Fitting a nanobody to a helical face of ComFB

The site on the competence protein ComFB, from Paenibacillaceae, poses a problem of mixed chemistry. It is almost entirely helical, with methionine, leucine and tyrosine side chains lying among glutamates and arginines. A nanobody has to cover the nonpolar patches without stripping water from charged groups and leaving them unpartnered. Every structure and binding effect described here comes from computation, and none has been measured.

The target sequence is MVRNLMEEIVKQCLDEMMGAQESLKGCDVKTQDDIMAIALNSLPPKYVSSLQGEMFIKAQAQQMKPEVYRELSLAAEKVLNYSRKSEFQQPSE

The starting nanobody is QVQLVESGGGLVQAGGSLRLSCAASRRTVIIAEMAWFRQAPGKEREFVAKINLFTGDTTYGDSVKGRFTISRDKGKNTVYLQMDSLKPEDTAVYYCAAARFPSSSNGPEVFDYWGQGTQVTVSS

The two are predicted to dock like this:
């Protein structure tokens, strides 16, 4: 089965950030999913279809982390700013 | 619009210890690294220490390695600088700095937010 391993790498990095950042501590699943979606859409996918491909990409994961943290930080700020804007009762659709 | 607030500066005798604190106040901004810099009169701002808030990794300037320890209050965007074995040459204004993204550079140009500074004076 073809899988995008970037999803796993991004989730690991988000979990680390959630443990380290007051603004992200205890954020709900919807917020986490929104952050992940924005970050994943800005990162190159890492599709694999075999155990050997998976091992190859995982060996490179540490080198990818600075870019992943950057995209997660940008995504988190967007989502947190949207949540703050929603508090001002701006209707849509 | 992150505000960094330093505290804990003061006067101390050579060989003594001092602990600085810095807290960041903005809830919607993600801060990846926090650092301490110092500036003595007539000198350029010098890197002292930094900590990656995501990983806990620390980096120290050569002049303070082994004597100073940077640490964090996990989950609060608060860092501390424990300064032991202080020397008169450690006398300076100490600045807290914060960066939105991790960097391999320790230069002041990679830091987005700066505190007002706190004076540390080490007497002989």
């Amino acid at each position: 089965m073809v899988r995008n391993l970037m999803e796993e790498i991004v989730k690991q990095c988000l979990d680390e950030m959630m443990g380290a950042q007051e603004s992200l501590k205890g954020c709900d699943v919807k917020t986490q999913d929104d952050i992940m979606a924005i970050a994943l859409n800005s990162l190159p996918p890492k599709y694999v279809s075999s155990l050997q491909g998976e091992m190859f990409i995982k060996a490179q994961a540490q080198q990818m982390k600075p870019e992943v943290y950057r995209e997660l930080s940008l995504a988190a700020e967007k989502v947190l700013n949207y949540s703050r804007k929603s508090e001002f009762q701006q209707p849509s659709e | 619009q992150v505000q960094l607030v330093e505290s804990g500066g003061g006067l101390v005798q050579a060989g003594g210890s001092l602990r600085l604190s810095c807290a960041a106040s903005r809830r919607t901004v993600i801060i990846a690294e926090m650092a301490w810099f110092r500036q003595a009169p007539g000198k350029e701002r010098e890197f002292v220490a930094k900590i990656n808030l995501f990983t806990g990794d620390t980096t120290y300037g050569d002049s303070v390695k082994g004597r100073f320890t940077i640490s964090r209050d996990k989950g609060k965007n608060t860092v501390y600088l424990q300064m032991d074995s202080l020397k008169p040459e450690d006398t300076a204004v100490y600045y807290c700095a914060a960066a939105r993204f991790p960097s391999s550079s320790n230069g002041p140009e990679v830091f987005d937010y700066w505190g007002q500074g706190t004076q540390v004076t080490v007497s002989s």

Numbering runs sequentially along each chain and follows no antibody scheme. At the start, the binder's CDR1 lays Ile30 across the target's Gln21, Leu24, Ser73, Ala76 and Glu77. CDR2 brings Phe54 to the target's Met17, Gln21 and Tyr69, while CDR3 contributes Arg100 and Phe101. Each trial makes a substitution in the parent sequence, meaning the best design so far, and is compared with it.

The first trial is V110A, which trims a CDR3 valine that has no steady contact with the target. The design ranks about level with the parent sequence, which stays as it is. Alanine finds no partner either, and although the binder's Arg26 no longer lies near the like charge of the target's Arg84, this brings no evident benefit.

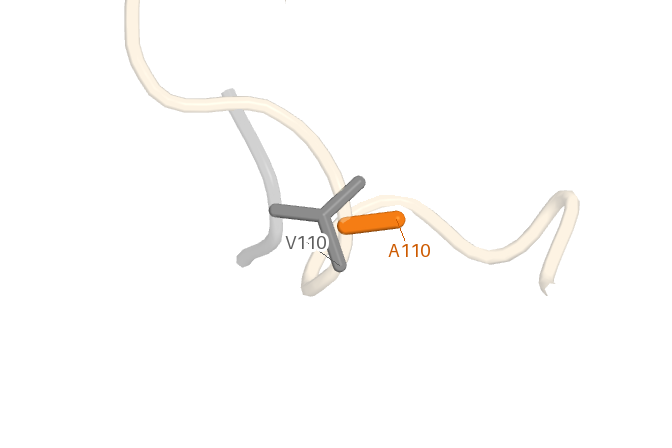
V110A is shown with no target residue close enough to draw; in the close-ups the old side chain is gray, the new one orange and target residues blue. The close-ups each come from a single predicted structure, whose polar contacts are dashed; a bond that most other predictions lack is treated as absent in the text.

F101Y adds a hydroxyl to the CDR3 ring that rests against the target's Arg70, Ser73 and Leu74. The result is a poorer predicted binder. Tyrosine keeps those neighbors, but CDR1 loses backbone hydrogen bonds from Arg27 to the target's Ser23 and from Ile30 to its Glu77, and Arg26 again moves away from Arg84. Making room for the hydroxyl may shift the nanobody enough to disturb the other loop.

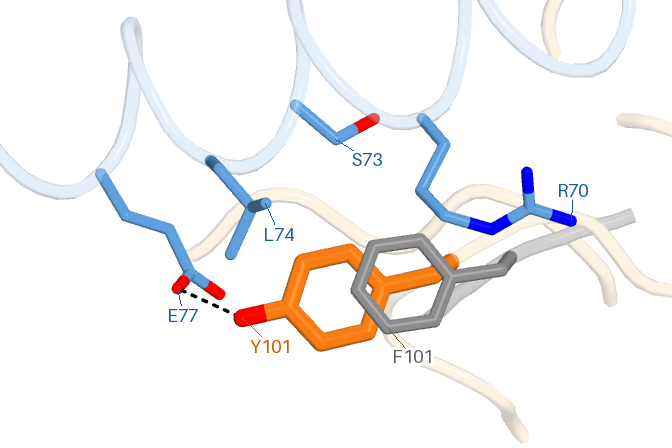
F101Y is shown with the target's Arg70, Ser73, Leu74 and Glu77.

In R100V, a short, branched side chain replaces the CDR3 arginine that forms a salt bridge with the target's Glu77. This design ranks far lower. The model no longer settles on a reliable placement for the nanobody, so there are no new contacts to read. Valine has neither the charge nor the reach to pair with the glutamate, which is the likely cause.

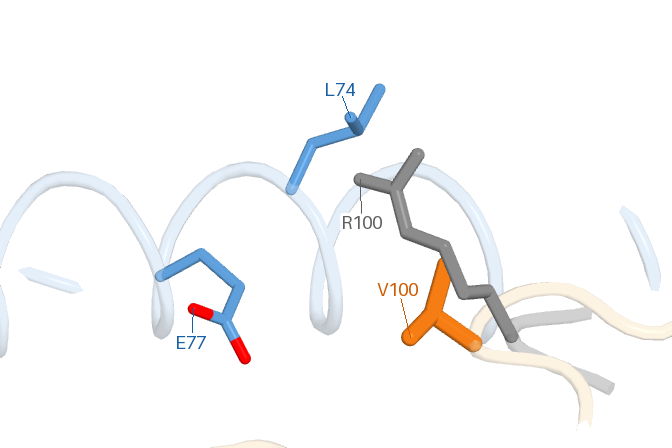
R100V is shown with the target's Leu74 and Glu77.

R100H offers the same salt-bridge partner, Glu77, a histidine. Predicted binding falls sharply, and again the arrangement of the complex is uncertain. Histidine can donate a hydrogen bond, but it is shorter than arginine and mostly uncharged at neutral pH, so it probably cannot stand in for the guanidinium group.

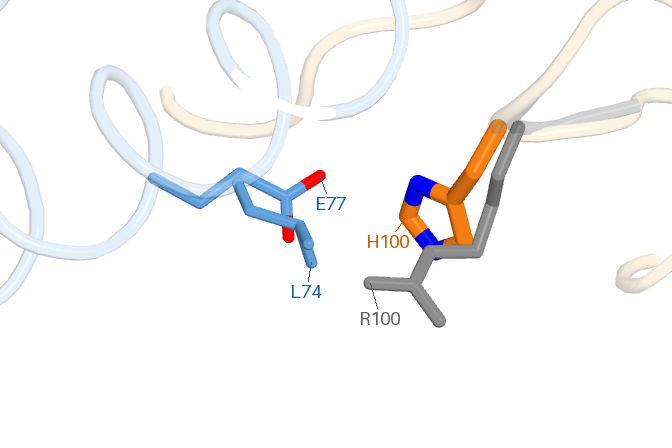
R100H is shown beside Leu74 and Glu77 of the target.

P102L changes a CDR3 proline that only grazes the target's Tyr69. The design ranks far higher and becomes the parent sequence. Leucine makes light contact with the target's Pro66 as well as Tyr69, and the binder's framework Gly75 gains a backbone-to-backbone hydrogen bond with the target's Gly19. Meanwhile Ile30 stops pressing against Glu77, though it keeps its hydrogen bond there, and Phe101 draws away from Ser73. These modest changes hardly account for so large a gain. Leucine may cover more nonpolar surface, or removing proline's backbone constraint may let the loop sit more comfortably.

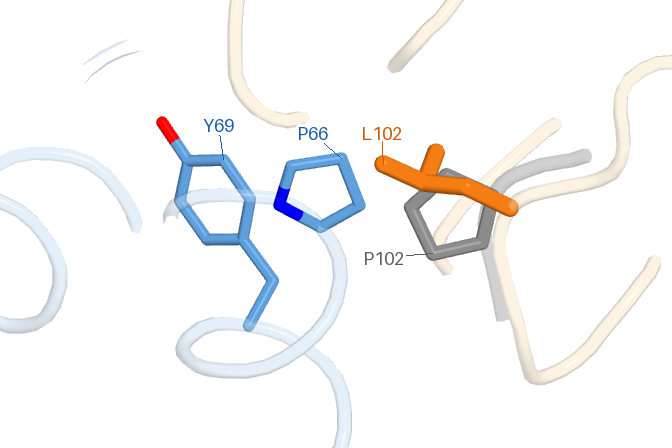
P102L is shown with the target's Pro66 and Tyr69.

With Leu102 in place, F54Y puts a hydroxyl on the CDR2 ring that lies against the target's Met17, Gln21 and Tyr69. It ranks lower than the parent sequence. Tyrosine touches the same residues, but the new hydrogen bond between Gly75 and Gly19 disappears. The ring evidently still fits, and the cost may come from lodging a polar group in a largely nonpolar spot.

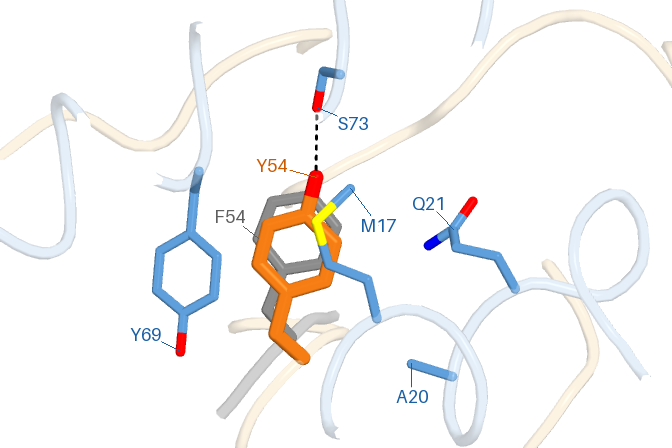
F54Y is shown among the target's Met17, Ala20, Gln21, Tyr69 and Ser73.

F54V removes that ring from Met17, Gln21 and Tyr69 and leaves a small hydrophobe. This gives a much poorer predicted binder. Valine contacts the target's Glu16 and Tyr69 but loses Met17 and Gln21. The Gly75 bond to Gly19 also goes, while Ile30 closes back onto Glu77. Valine is probably too small to span the space between the two target helices.

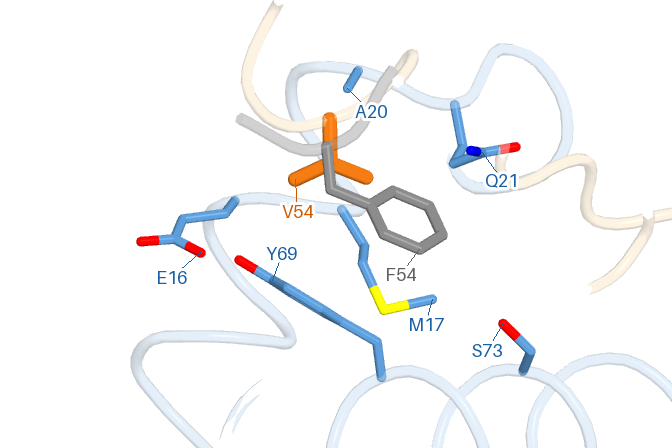
F54V is shown with the target's Glu16, Met17, Ala20, Gln21, Tyr69 and Ser73.

R100M returns to the arginine paired with the target's Glu77, substituting a long, flexible, neutral side chain. The design drops far below the parent sequence. Methionine merely brushes Ser73 and Glu77, and the binder's Arg27 loses its backbone hydrogen bond to Ser23. Since methionine retains much of arginine's length, the missing charge looks like the main problem.

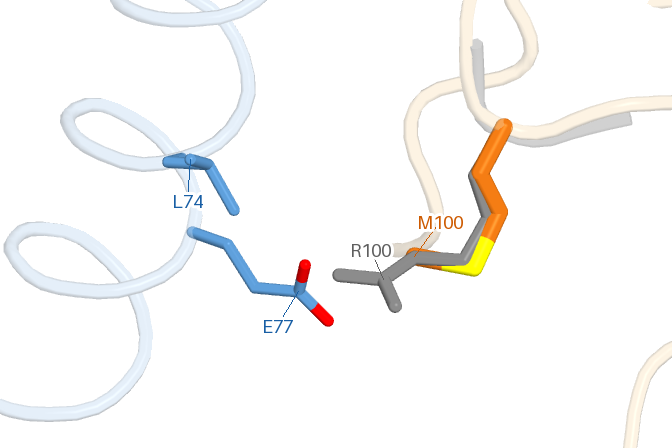
R100M is shown with the target's Leu74 and Glu77.

F101W enlarges the CDR3 ring, which in this parent sequence rests on the target's Arg70 and Leu74. It ranks far lower. Tryptophan keeps both partners and Ile30 regains its contact with Glu77, so the contacts alone do not explain the loss. Taken with the tyrosine result, it suggests a spot that suits phenylalanine and has little tolerance for extra bulk or a polar atom on the ring.

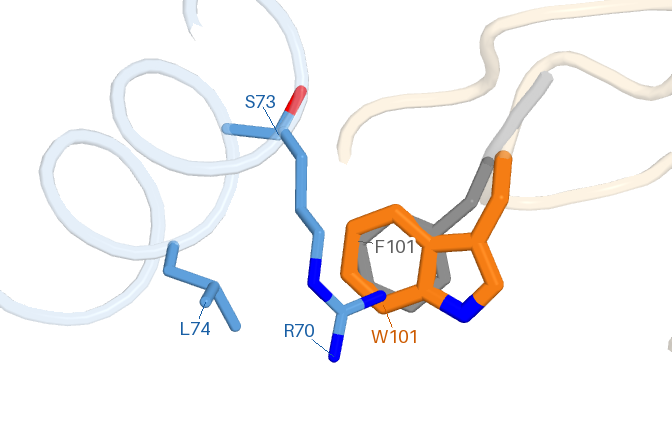
F101W is shown against the target's Arg70, Ser73 and Leu74.

F54L puts a larger aliphatic side chain than valine where phenylalanine meets the target's Met17, Gln21 and Tyr69. Predicted binding is much weaker than for the parent sequence. Leucine holds Met17 and Tyr69 but lets go of Gln21. Hydrophobicity alone seems insufficient, and the breadth of a flat ring probably matters, especially as tyrosine costs less than either aliphatic residue.

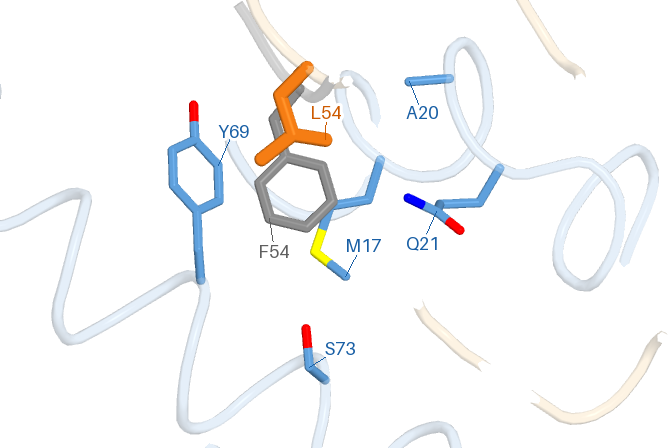
F54L is shown with Met17, Ala20, Gln21, Tyr69 and Ser73 of the target.

F54Q presents the same patch of Met17, Gln21 and Tyr69 with a flexible, polar amide. The design ranks far lower, and its position on the target cannot be modelled with confidence. Glutamine gives up both the aromatic shape and the nonpolar character, each of which the earlier substitutions here suggest is useful.

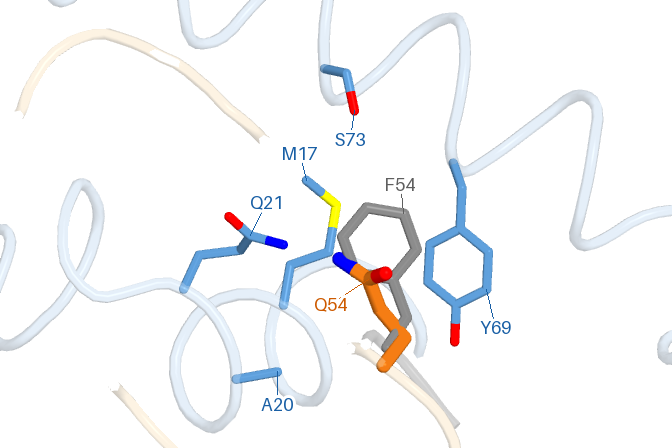
F54Q is shown amid the target's Met17, Ala20, Gln21, Tyr69 and Ser73.

I30S shrinks the CDR1 isoleucine that nestles among the target's Gln21, Leu24, Ser73 and Ala76 and hydrogen bonds through its backbone to Glu77. The outcome is a far poorer predicted binder, with no dependable docking geometry. Serine could in principle keep the backbone bond, so the likelier loss is the nonpolar bulk that bridges the helices.

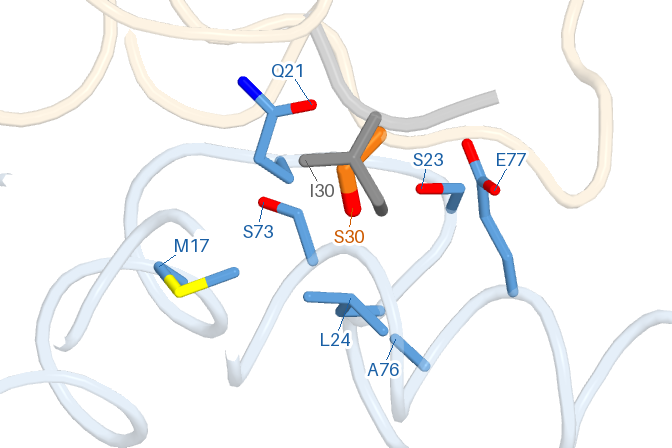
I30S is shown with the target's Met17, Gln21, Ser23, Leu24, Ser73, Ala76 and Glu77.

N52F installs an aromatic ring at a CDR2 position where asparagine makes no lasting contact with the target. This design ranks higher and takes over as the parent sequence, carrying both Phe52 and Leu102. The new ring lies against the target's Tyr69, and Ile30 once more presses on Glu77. The gain plausibly comes from covering more of Tyr69, beside Phe54, without giving up an existing contact.

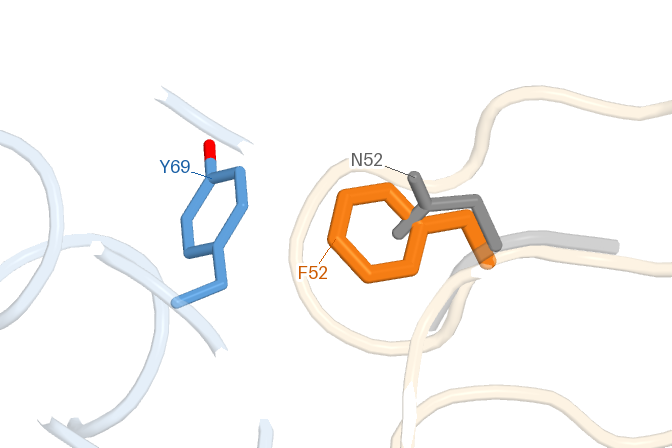
N52F is shown with the target's Tyr69.

V110A is now tried in this new background, where the CDR3 valine still has no steady partner on the target. The ranking is essentially unchanged, and the parent sequence keeps valine. Alanine also stays out of contact, although the binder's Phe101 picks up the target's Ser73 again. The side chain at 110 appears to contribute little in either background.

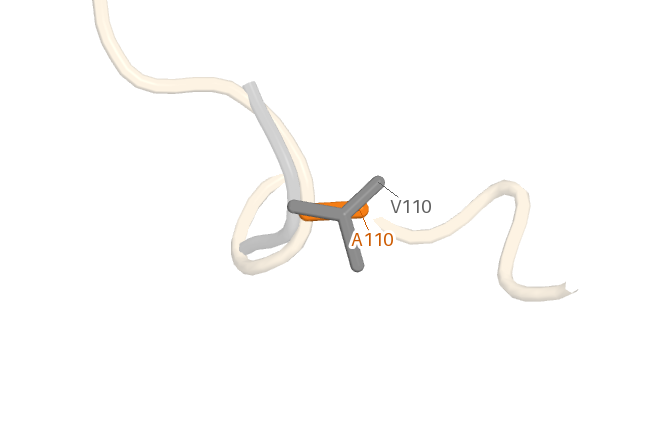
V110A is shown in the new background, with no target residue near enough to draw.

R100N exchanges the arginine of the Glu77 salt bridge for a short, neutral amide. It ranks far below the parent sequence. Asparagine only skims the target's Ser73 and no longer reaches Glu77. New contacts from the binder's Arg27 to the target's Glu22, and from Phe101 to Ser73, do not compensate. Even with Phe52 and Leu102 present, the interface seems to depend on a long, positively charged side chain here.

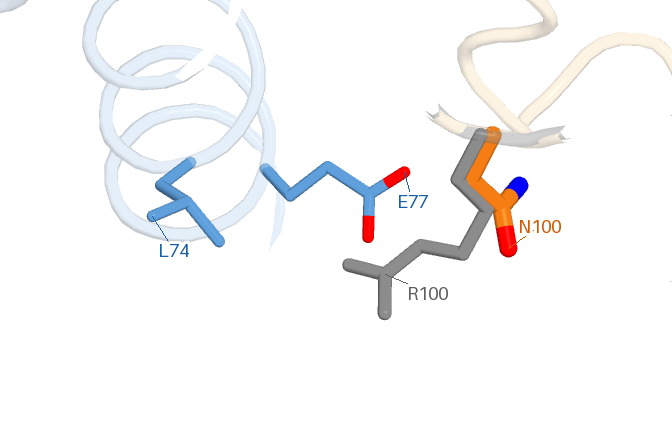
R100N is shown with the target's Leu74 and Glu77.

T28S removes a methyl group from a CDR1 threonine that began against the target's Leu80 and now leans on its Arg84. Predicted binding is about the same, and the substitution is not carried forward. Serine makes only glancing contact with Glu77 and Arg84, which suggests that the methyl adds little at this edge of the site.

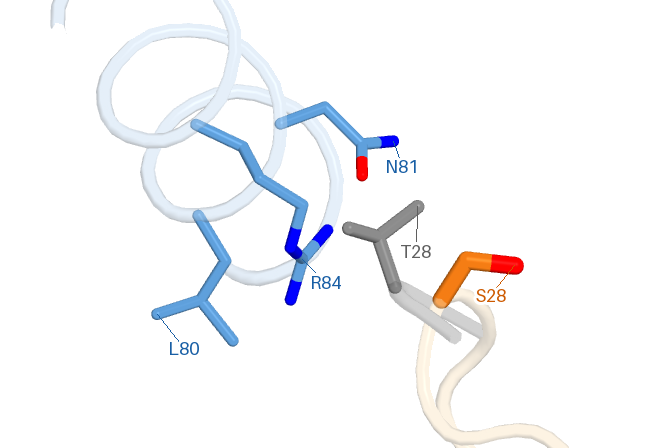
T28S is shown with the target's Leu80, Asn81 and Arg84.

The best design overall carries P102L and N52F. It ranks far higher than the starting nanobody, and its interface is predicted with confidence.

Its sequence is QVQLVESGGGLVQAGGSLRLSCAASRRTVIIAEMAWFRQAPGKEREFVAKIFLFTGDTTYGDSVKGRFTISRDKGKNTVYLQMDSLKPEDTAVYYCAAARFLSSSNGPEVFDYWGQGTQVTVSS

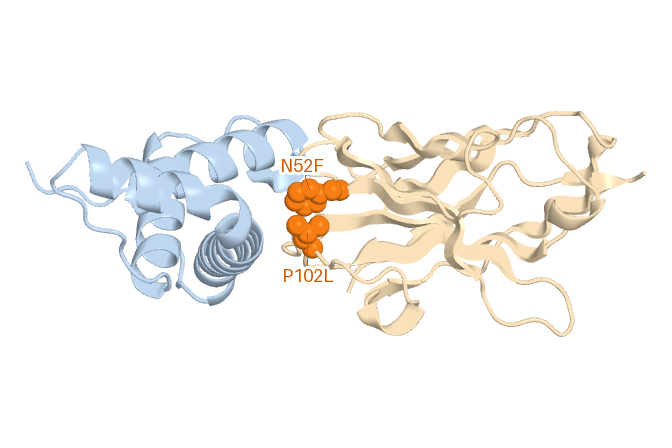
The final complex is shown with the target pale blue, the binder pale orange and the side chains that differ from the start as orange spheres.

For this target, the predictions favor nonpolar side chains of the right shape together with a well-placed positive charge. The binder's Ile30 supplies hydrophobic bulk among the target's Gln21, Leu24, Ser73 and Ala76, and Arg100 supplies the reach and charge to pair with Glu77. Plain phenylalanine is preferred at 54, against Met17, Gln21 and Tyr69, and at 101, against Arg70 and Leu74. The improvements come beside that core, from an aromatic ring at 52 on Tyr69 and from leucine in place of proline at 102, near Pro66. Backbone hydrogen bonds from Ile30 to Glu77, Ile31 to Gln21 and Gly75 to Glu22 accompany these contacts, while positions 28 and 110 tolerate the small trims tried. The predictions argue against a neutral residue at 100, a small polar one at 30, a hydroxyl on the ring at 54 or 101, a larger ring at 101, and above all at 54, losing the ring.